The target is CheW, a bacterial protein.

Target sequence: MNKNATNYQNPLQKSQRVKTLKFLIFKVGKLNLALSIERVKKVLHYTPVYSSGLNFLGVAHIGEQEITVIDLHRRLFHESQAILSGTKGYLILAQNTEGEFFGIWVGETPTLVDAPINQIRELPESYRRADTLEIASHVTVIKDKQDSLTVFILDADRLLSPVSV

Starting binder: MTFEEKVDKAAEKLGKVIDKYLKEDKIKRPEAIMLVNNLMTLYFFSPDKDDVDKDKIVKELSKYMPDAKDEIKEILEEL

Backbone model:
Amino acid sequence: MNKNATNYQNPLQKSQRVKTLKFLIFKVGKLNLALSIERVKKVLHYTPVYSSGLNFLGVAHIGEQEITVIDLHRRLFHESQAILSGTKGYLILAQNTEGEFFGIWVGETPTLVDAPINQIRELPESYRRADTLEIASHVTVIKDKQDSLTVFILDADRLLSPVSV
Amino acid sequence: MTFEEKVDKAAEKLGKVIDKYLKEDKIKRPEAIMLVNNLMTLYFFSPDKDDVDKDKIVKELSKYMPDAKDEIKEILEEL
Repeated sequence: MNKNATNYQNPLQKSQRVKTLKFLIFKVGKLNLALSIERVKKVLHYTPVYSSGLNFLGVAHIGEQEITVIDLHRRLFHESQAILSGTKGYLILAQNTEGEFFGIWVGETPTLVDAPINQIRELPESYRRADTLEIASHVTVIKDKQDSLTVFILDADRLLSPVSV
Repeated sequence: MTFEEKVDKAAEKLGKVIDKYLKEDKIKRPEAIMLVNNLMTLYFFSPDKDDVDKDKIVKELSKYMPDAKDEIKEILEEL
């Protein structure tokens, strides 16, 4: 007769909950990018963006504030891609760790996702220094139905800095 | 060396090949970024597999970097 009838405790099954972090995920070209939800203040419908003199930075008037807006498509790919006819997209209002507000212009509706901490990996250093994804710090893969989505987690403190070349 | 450590080392070397091609204007930035995205999907996040699909990686990279094919193969032989 088994004397352990009251509490079945398998450390691998019951007493462990996988800790998760919450991200706002959005597409830029064919990439899936993310910000930690702690960086995100709100998501707005597109607001007109005016040039600031840099090719990937602009300015939007949001209420009575002027907010720097980042065109991530241009920052990453060095080329413009018009948002499809019939949608003007969204602005993600976010804040870096220094408290500076900024916006990110995206073409499609962002979504919220929880990702397990143990599935979040630091990007290899060569990829951050290869001048392709220097604005990302981590990567995860998220199952979406039958697909796997590679999601690059942005470093909010690197988005306003100039890119070399 | 663990399999994950070997994969990380190979990925670092492949990243340098991609960066060299980009800086020499042999590929465009959208192509370079797509290659990085595919590499992350194909073998950084295939847990439970002892085998990376090396032939698929060589095939995908050689489309855009054909004269690096032998270098790519040498890097992957370390896995």

All structures and binding changes here were computed, with each variant judged by its predicted interface rather than by measurement.

## Trial 1

The binder received E12D, R29K and F44I. Its E12 had made a backbone hydrogen bond with target S126, R29 had hydrogen-bonded to L76, H78 and D131, and F44 had rested against R121.

Predicted binding was essentially unchanged, so the starting design stayed. D12 added bonds to target E125 and S126, K29 kept L76 and D131 but lost H78, and I44 still met R121. Gains and losses may have canceled.

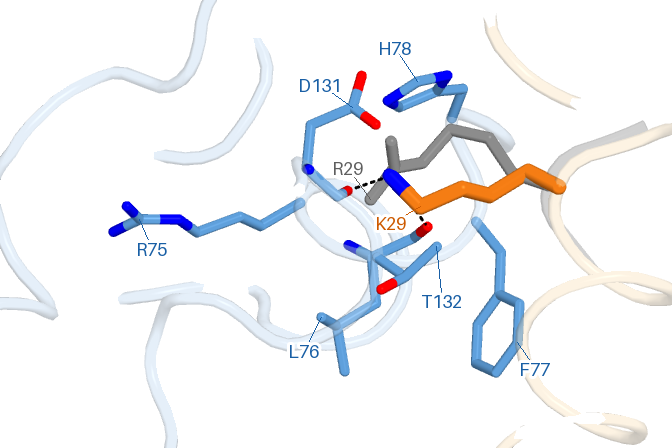
R29K beside target L76, H78 and D131, with the old side chain gray, the new one orange and target residues blue. Only one of the repeated predictions is pictured each time, with dashes for its possible hydrogen bonds; the description keeps to bonds found in a majority of the models.

## Trial 2

R29M alone replaced the binder arginine that bonded to target H78 and the L76 and D131 backbones.

This was computed to be unfavorable. The binder could not be placed reliably, probably because methionine lacks the hydrogen-bond donors that arginine and lysine offer backbone carbonyls.

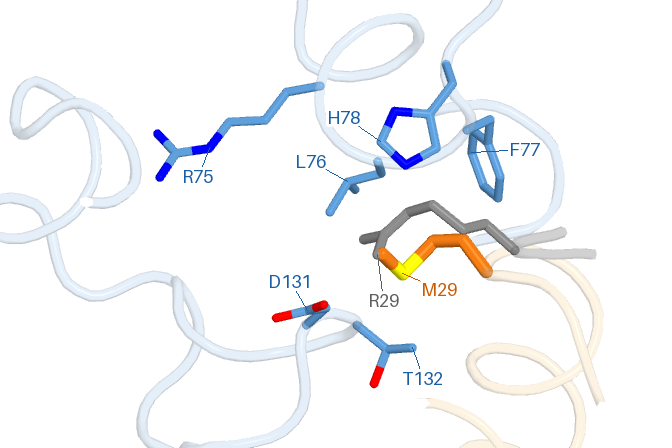
R29M near target L76, H78 and D131.

## Trial 3

E12L, N37S and F45Y came together. Binder E12 had bonded to target S126, N37 had lain against L31 and F152, and F45 had no consistent partner.

The trio was predicted to impair binding. With the docking uncertain, no single mutation could be blamed.

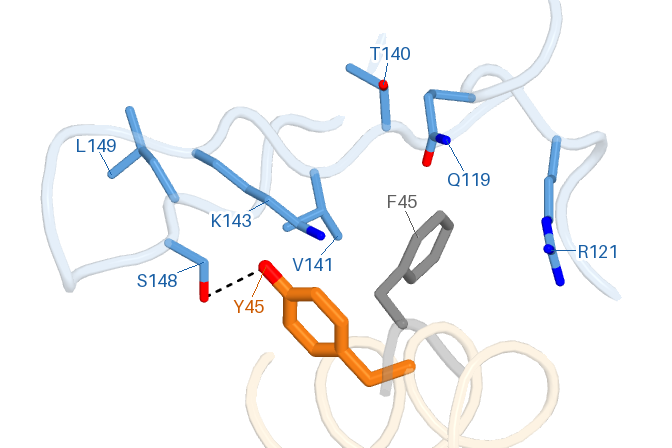
F45Y near target T140, V141 and K143.

## Trial 4

Next were D19E, R29A and M40R. Binder D19 had grazed target R129 and D131, R29 had held its hydrogen bonds, and M40 had nestled among L123, P124, Y127, V139 and F152.

The result was computed to be unfavorable, and no dependable complex emerged. Removing R29's donors and putting charge into a hydrophobic patch were both plausible costs.

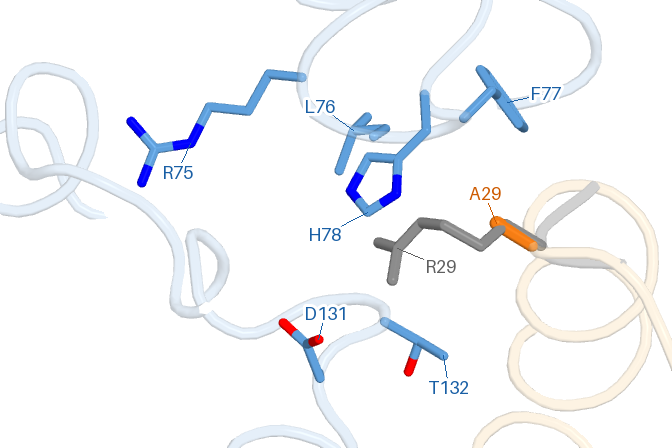
R29A overlaid on the earlier pose, near target L76, H78 and D131.

## Trial 5

E12L was tested by itself, at the binder position whose backbone bonded to target S126.

It was predicted to impair binding, leaving the placement unresolved. Leucine retains a backbone, so the lost polarity beside S126 seemed the likelier cause.

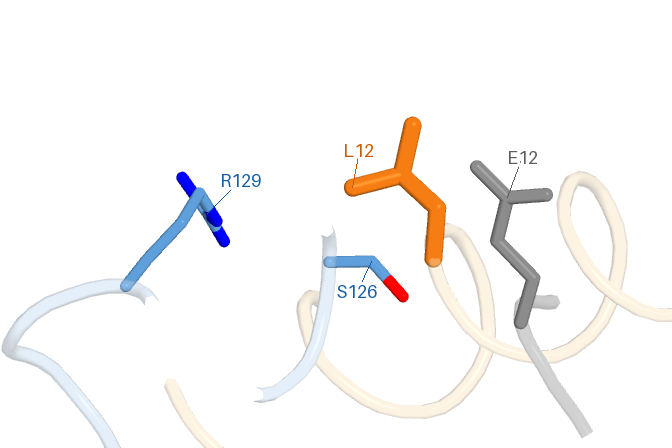
E12L near target S126 and R129.

## Trial 6

This trial combined E12S, F44V and F45N. Binder E12 had bonded to target S126, F44 had leaned on R121, and F45 had made no lasting contact.

The set was predicted to improve binding greatly and became the best design so far. S12 added a side-chain bond to target S126, V44 settled onto V139, T140 and V141, and N45 brushed V141. Binder K16, D19 and Y43 gained contacts, while D8 lost its salt bridge to target R121. Smaller side chains may have allowed a closer fit, though their contributions were not separated.

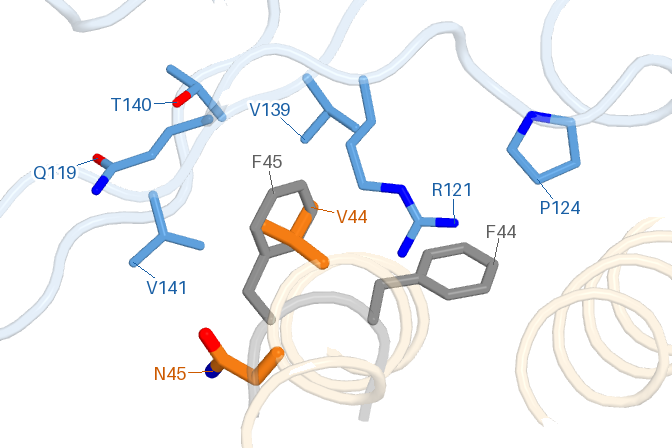
F44V and F45N near target R121, V139, T140 and V141.

## Trial 7

D19I changed a binder aspartate that now touched target A130 and bonded to the D131 backbone.

The mutation was computed to be strongly unfavorable. Isoleucine contacted A130 and T132 but lost the hydrogen bond, suggesting that this loop preferred a polar neighbor.

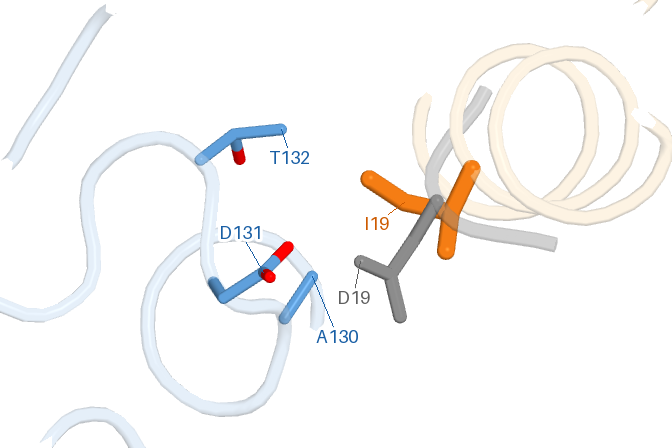
D19I near target A130, D131 and T132.

## Trial 8

M40W enlarged the binder residue seated against target L123, P124, Y127 and F152.

Tryptophan was predicted to impair binding severely. It kept those partners and added V139, but binder Y43 lost contacts with target R121, E122 and P124. The rigid ring probably crowded its neighbor.

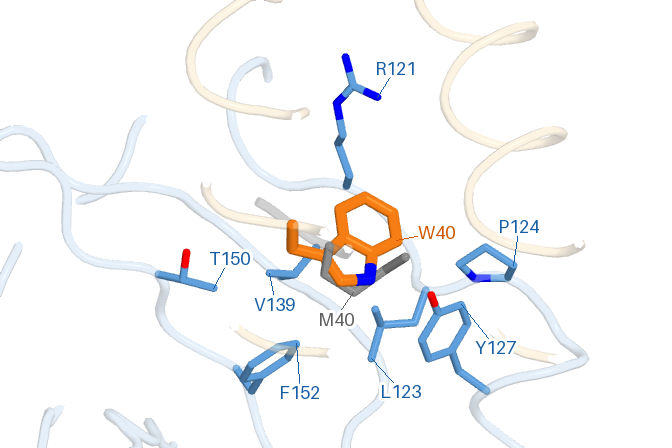
M40W among target L123, P124, Y127, V139 and F152.

## Trial 9

The binder took E4A, K23P and N45A. Its E4 had formed a salt bridge with target R121, while K23 and N45 had only skimmed D131 and V141, respectively.

Together they were computed to be highly unfavorable, with no trustworthy binding geometry. The missing salt bridge or a proline disturbing the first helix could have been responsible.

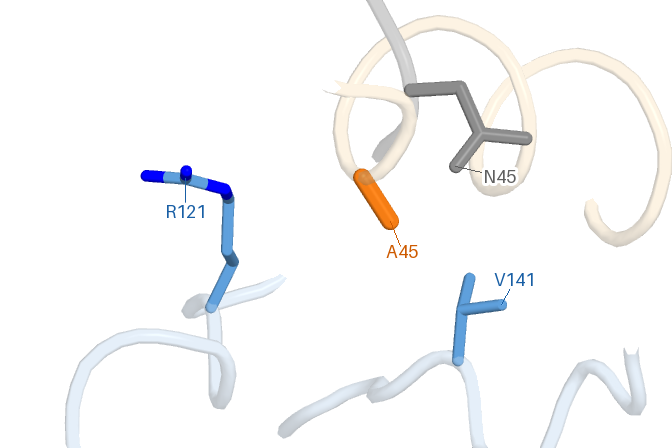
N45A near target R121 and V141.

## Trial 10

M40T, Y43E and V44D altered the binder's second helix. M40 had covered the target patch around Y127, Y43 had contacted R121, E122 and P124, and V44 had sat on V139 through V141.

A large impairment of binding was predicted, and the binder found no definite position. Polar and charged replacements likely suited this largely hydrophobic surface poorly.

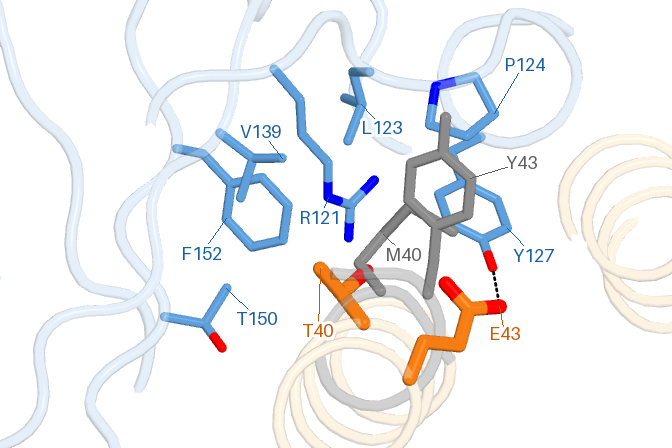
M40T and Y43E near target R121, P124, Y127 and F152.

## Trial 11

Here the mutations were S12E, P30A and V36T. Binder S12 had bonded to target S126, P30 had pressed on F77, and V36 on Y127 and L133.

This combination was computed to be very unfavorable. T36 kept its partners, but E12 made no hydrogen bonds to S126, A30 hardly reached F77, and binder K16 and D19 lost contacts. Several losses may have added up.

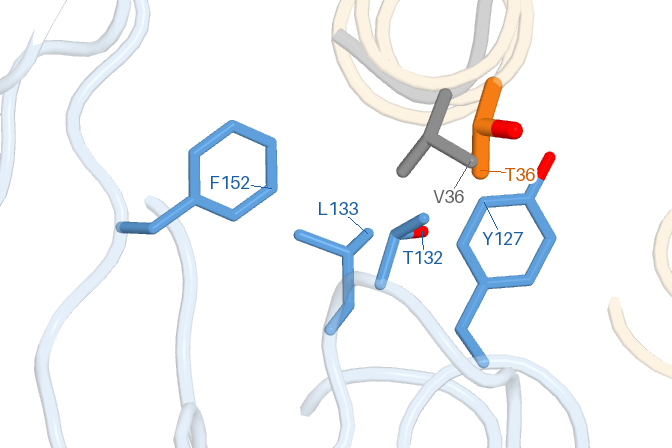
V36T near target Y127 and L133.

## Trial 12

L22M, R29L and I33F were introduced. Binder L22 had grazed target D131 and T132, R29's bonds now included a salt bridge to D131, and I33 had fitted against L31, L76, F77 and T132.

They were predicted to impair binding sharply, and the complex was poorly defined. Leucine lacked arginine's donors, and phenylalanine may have been too bulky.

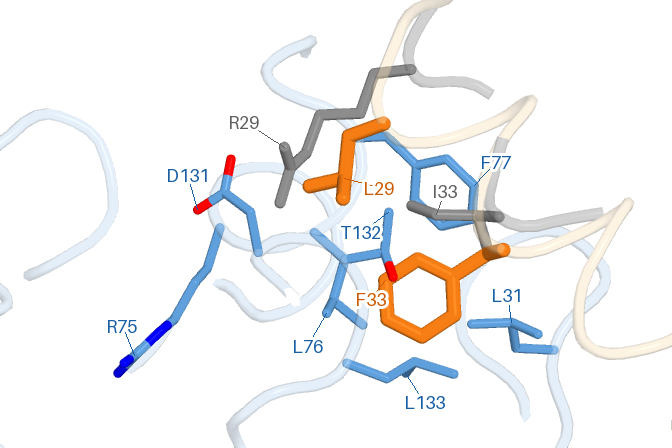
R29L and I33F overlaid on the earlier pose, near target L31, L76, F77 and D131.

## Trial 13

N37I replaced the binder asparagine lying on target L31 and F152.

Despite those hydrophobic neighbors, it was computed to be strongly unfavorable. The binder docked differently, with I37 against target L24 and L112. Perhaps the original site accommodated a branched, nonpolar residue poorly.

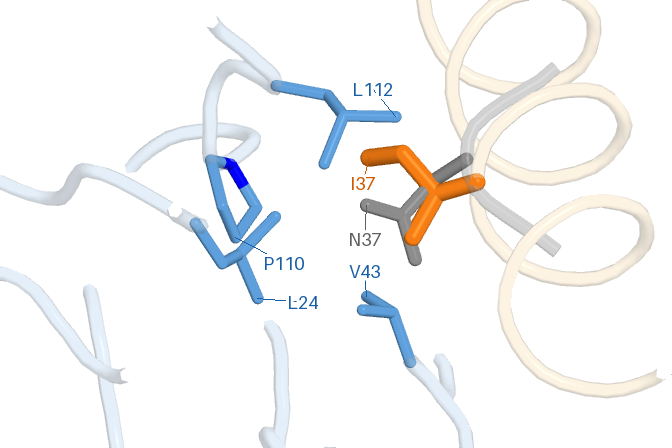
N37I near target L24 and L112, with the old binder overlaid on the new pose.

## Trial 14

K23S shortened a binder lysine that scarcely reached target D131.

The predicted impairment of binding was large. S23 had no stable partner, and binder K16 and D19 lost contacts, while A11 and L39 gained packing on target Y127. Lysine's own faint contact did not explain so large an effect.

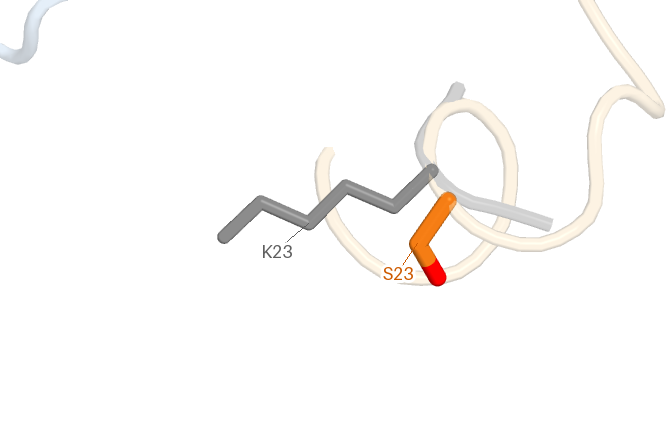
K23S, with the old binder overlaid on the new pose and no target residue close enough to draw.

## Trial 15

L22I, K23P and I33A followed. Binder L22 and K23 had lightly touched target D131, and I33 had occupied the patch around L31, L76 and F77.

These were computed to be highly unfavorable, yielding no credible docking. Alanine probably left the patch underfilled, and proline may have distorted the helix.

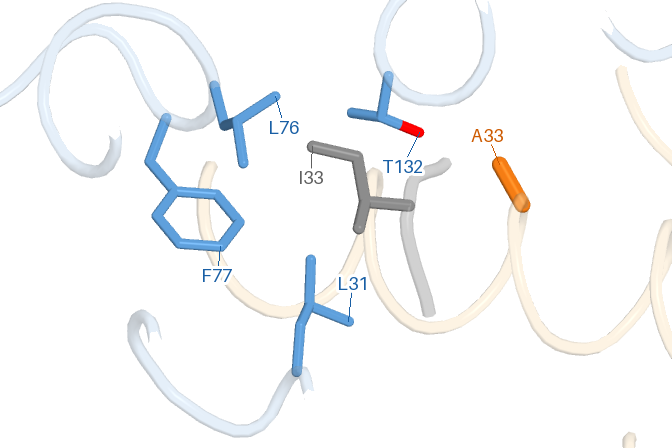
I33A near target L31, L76, F77 and T132.

## Trial 16

V36K exchanged the binder valine that rested on target Y127 and L133.

Lysine was predicted to improve binding, making this the best design so far. K36 kept both partners and hydrogen-bonded to target T132. Its long hydrocarbon stem and polar tip apparently outweighed the contacts lost by binder D19 and I33.

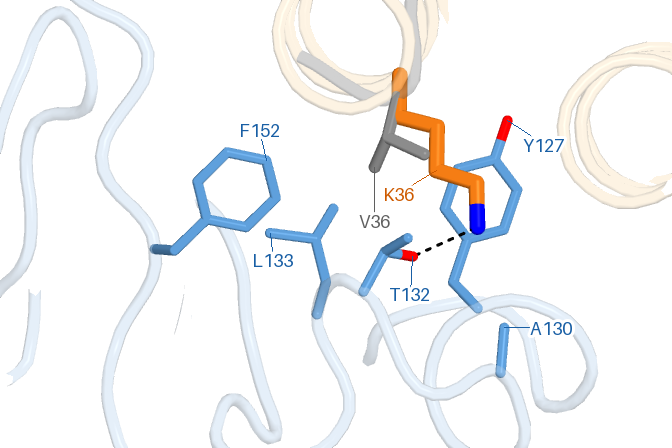
V36K near target Y127, T132 and L133.

## Trial 17

D8E, A11L and K36E were combined. Binder D8 had brushed target P124, A11 had made a backbone bond with Y127, and K36 had engaged Y127, T132 and L133.

The variant was computed to be very unfavorable. E8 made only glancing contacts, L11 had no regular partner, and E36 kept only Y127. Losing the bonds to T132 and Y127 likely contributed.

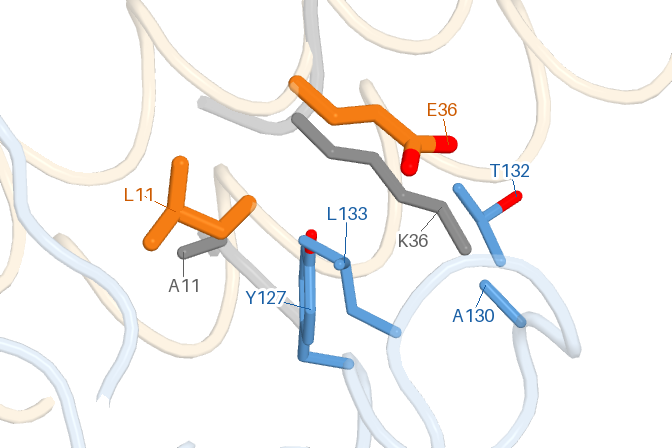
K36E and A11L near target Y127, T132 and L133.

## Trial 18

This trial made D8N, K16L and N37E. Binder D8 had skimmed target P124, K16 had touched S126, and N37 had lain against L31, T150 and F152.

The mutations were predicted to improve binding and were kept. N8 bonded to the target's E122 backbone and packed against P124, while L16 and E37 retained their partners. Binder S12 and K36 gained bonds as A11 and Y43 lost some. The new bonds may have helped, but no mutation was isolated.

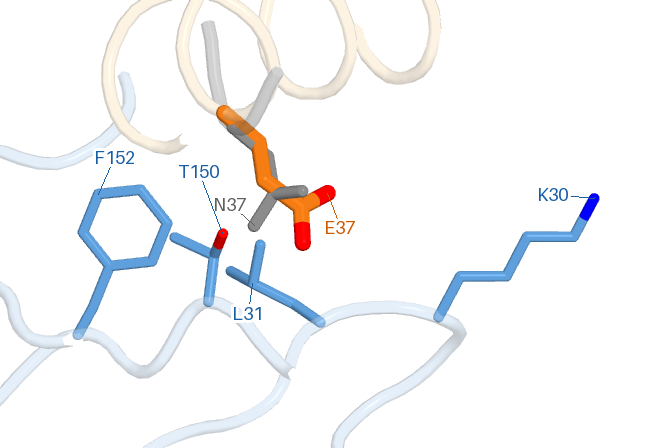
N37E near target K30, L31, T150 and F152.

## What the predictions favor

The best design overall carried D8N, E12S, K16L, V36K, N37E, F44V and F45N. It had a confidently modelled interface and was predicted to bind far better than the start.

Final binder: MTFEEKVNKAASKLGLVIDKYLKEDKIKRPEAIMLKENLMTLYVNSPDKDDVDKDKIVKELSKYMPDAKDEIKEILEEL

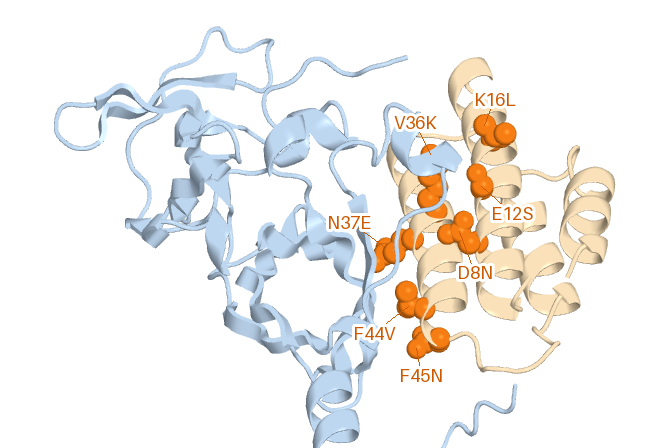
The final complex, with the target pale blue, the binder pale orange and the side chains that differ from the start as orange spheres.

The predictions favor moderately sized hydrophobic residues at the center: binder I33 against target L31, L76 and F77, M40 against L123, P124, Y127 and F152, and V44 against V139 through V141. Binder P30 and Y43 extend that packing.

Around this core, they favor polar partners: binder R29 for target L76, H78 and D131, K36 for T132, and E4 for R121. They also favor a small polar residue at binder position 12 for target S126, N8 for the E122 backbone, and T41 for T150. Support for several of these choices came only from combined mutations or modelled contacts.

The predictions disfavor nonpolar replacements at binder positions 12, 19, 29 and 37, tryptophan at 40, and serine in place of K23. Less certainly, they argue against charge at 40 or 44 and proline at 23.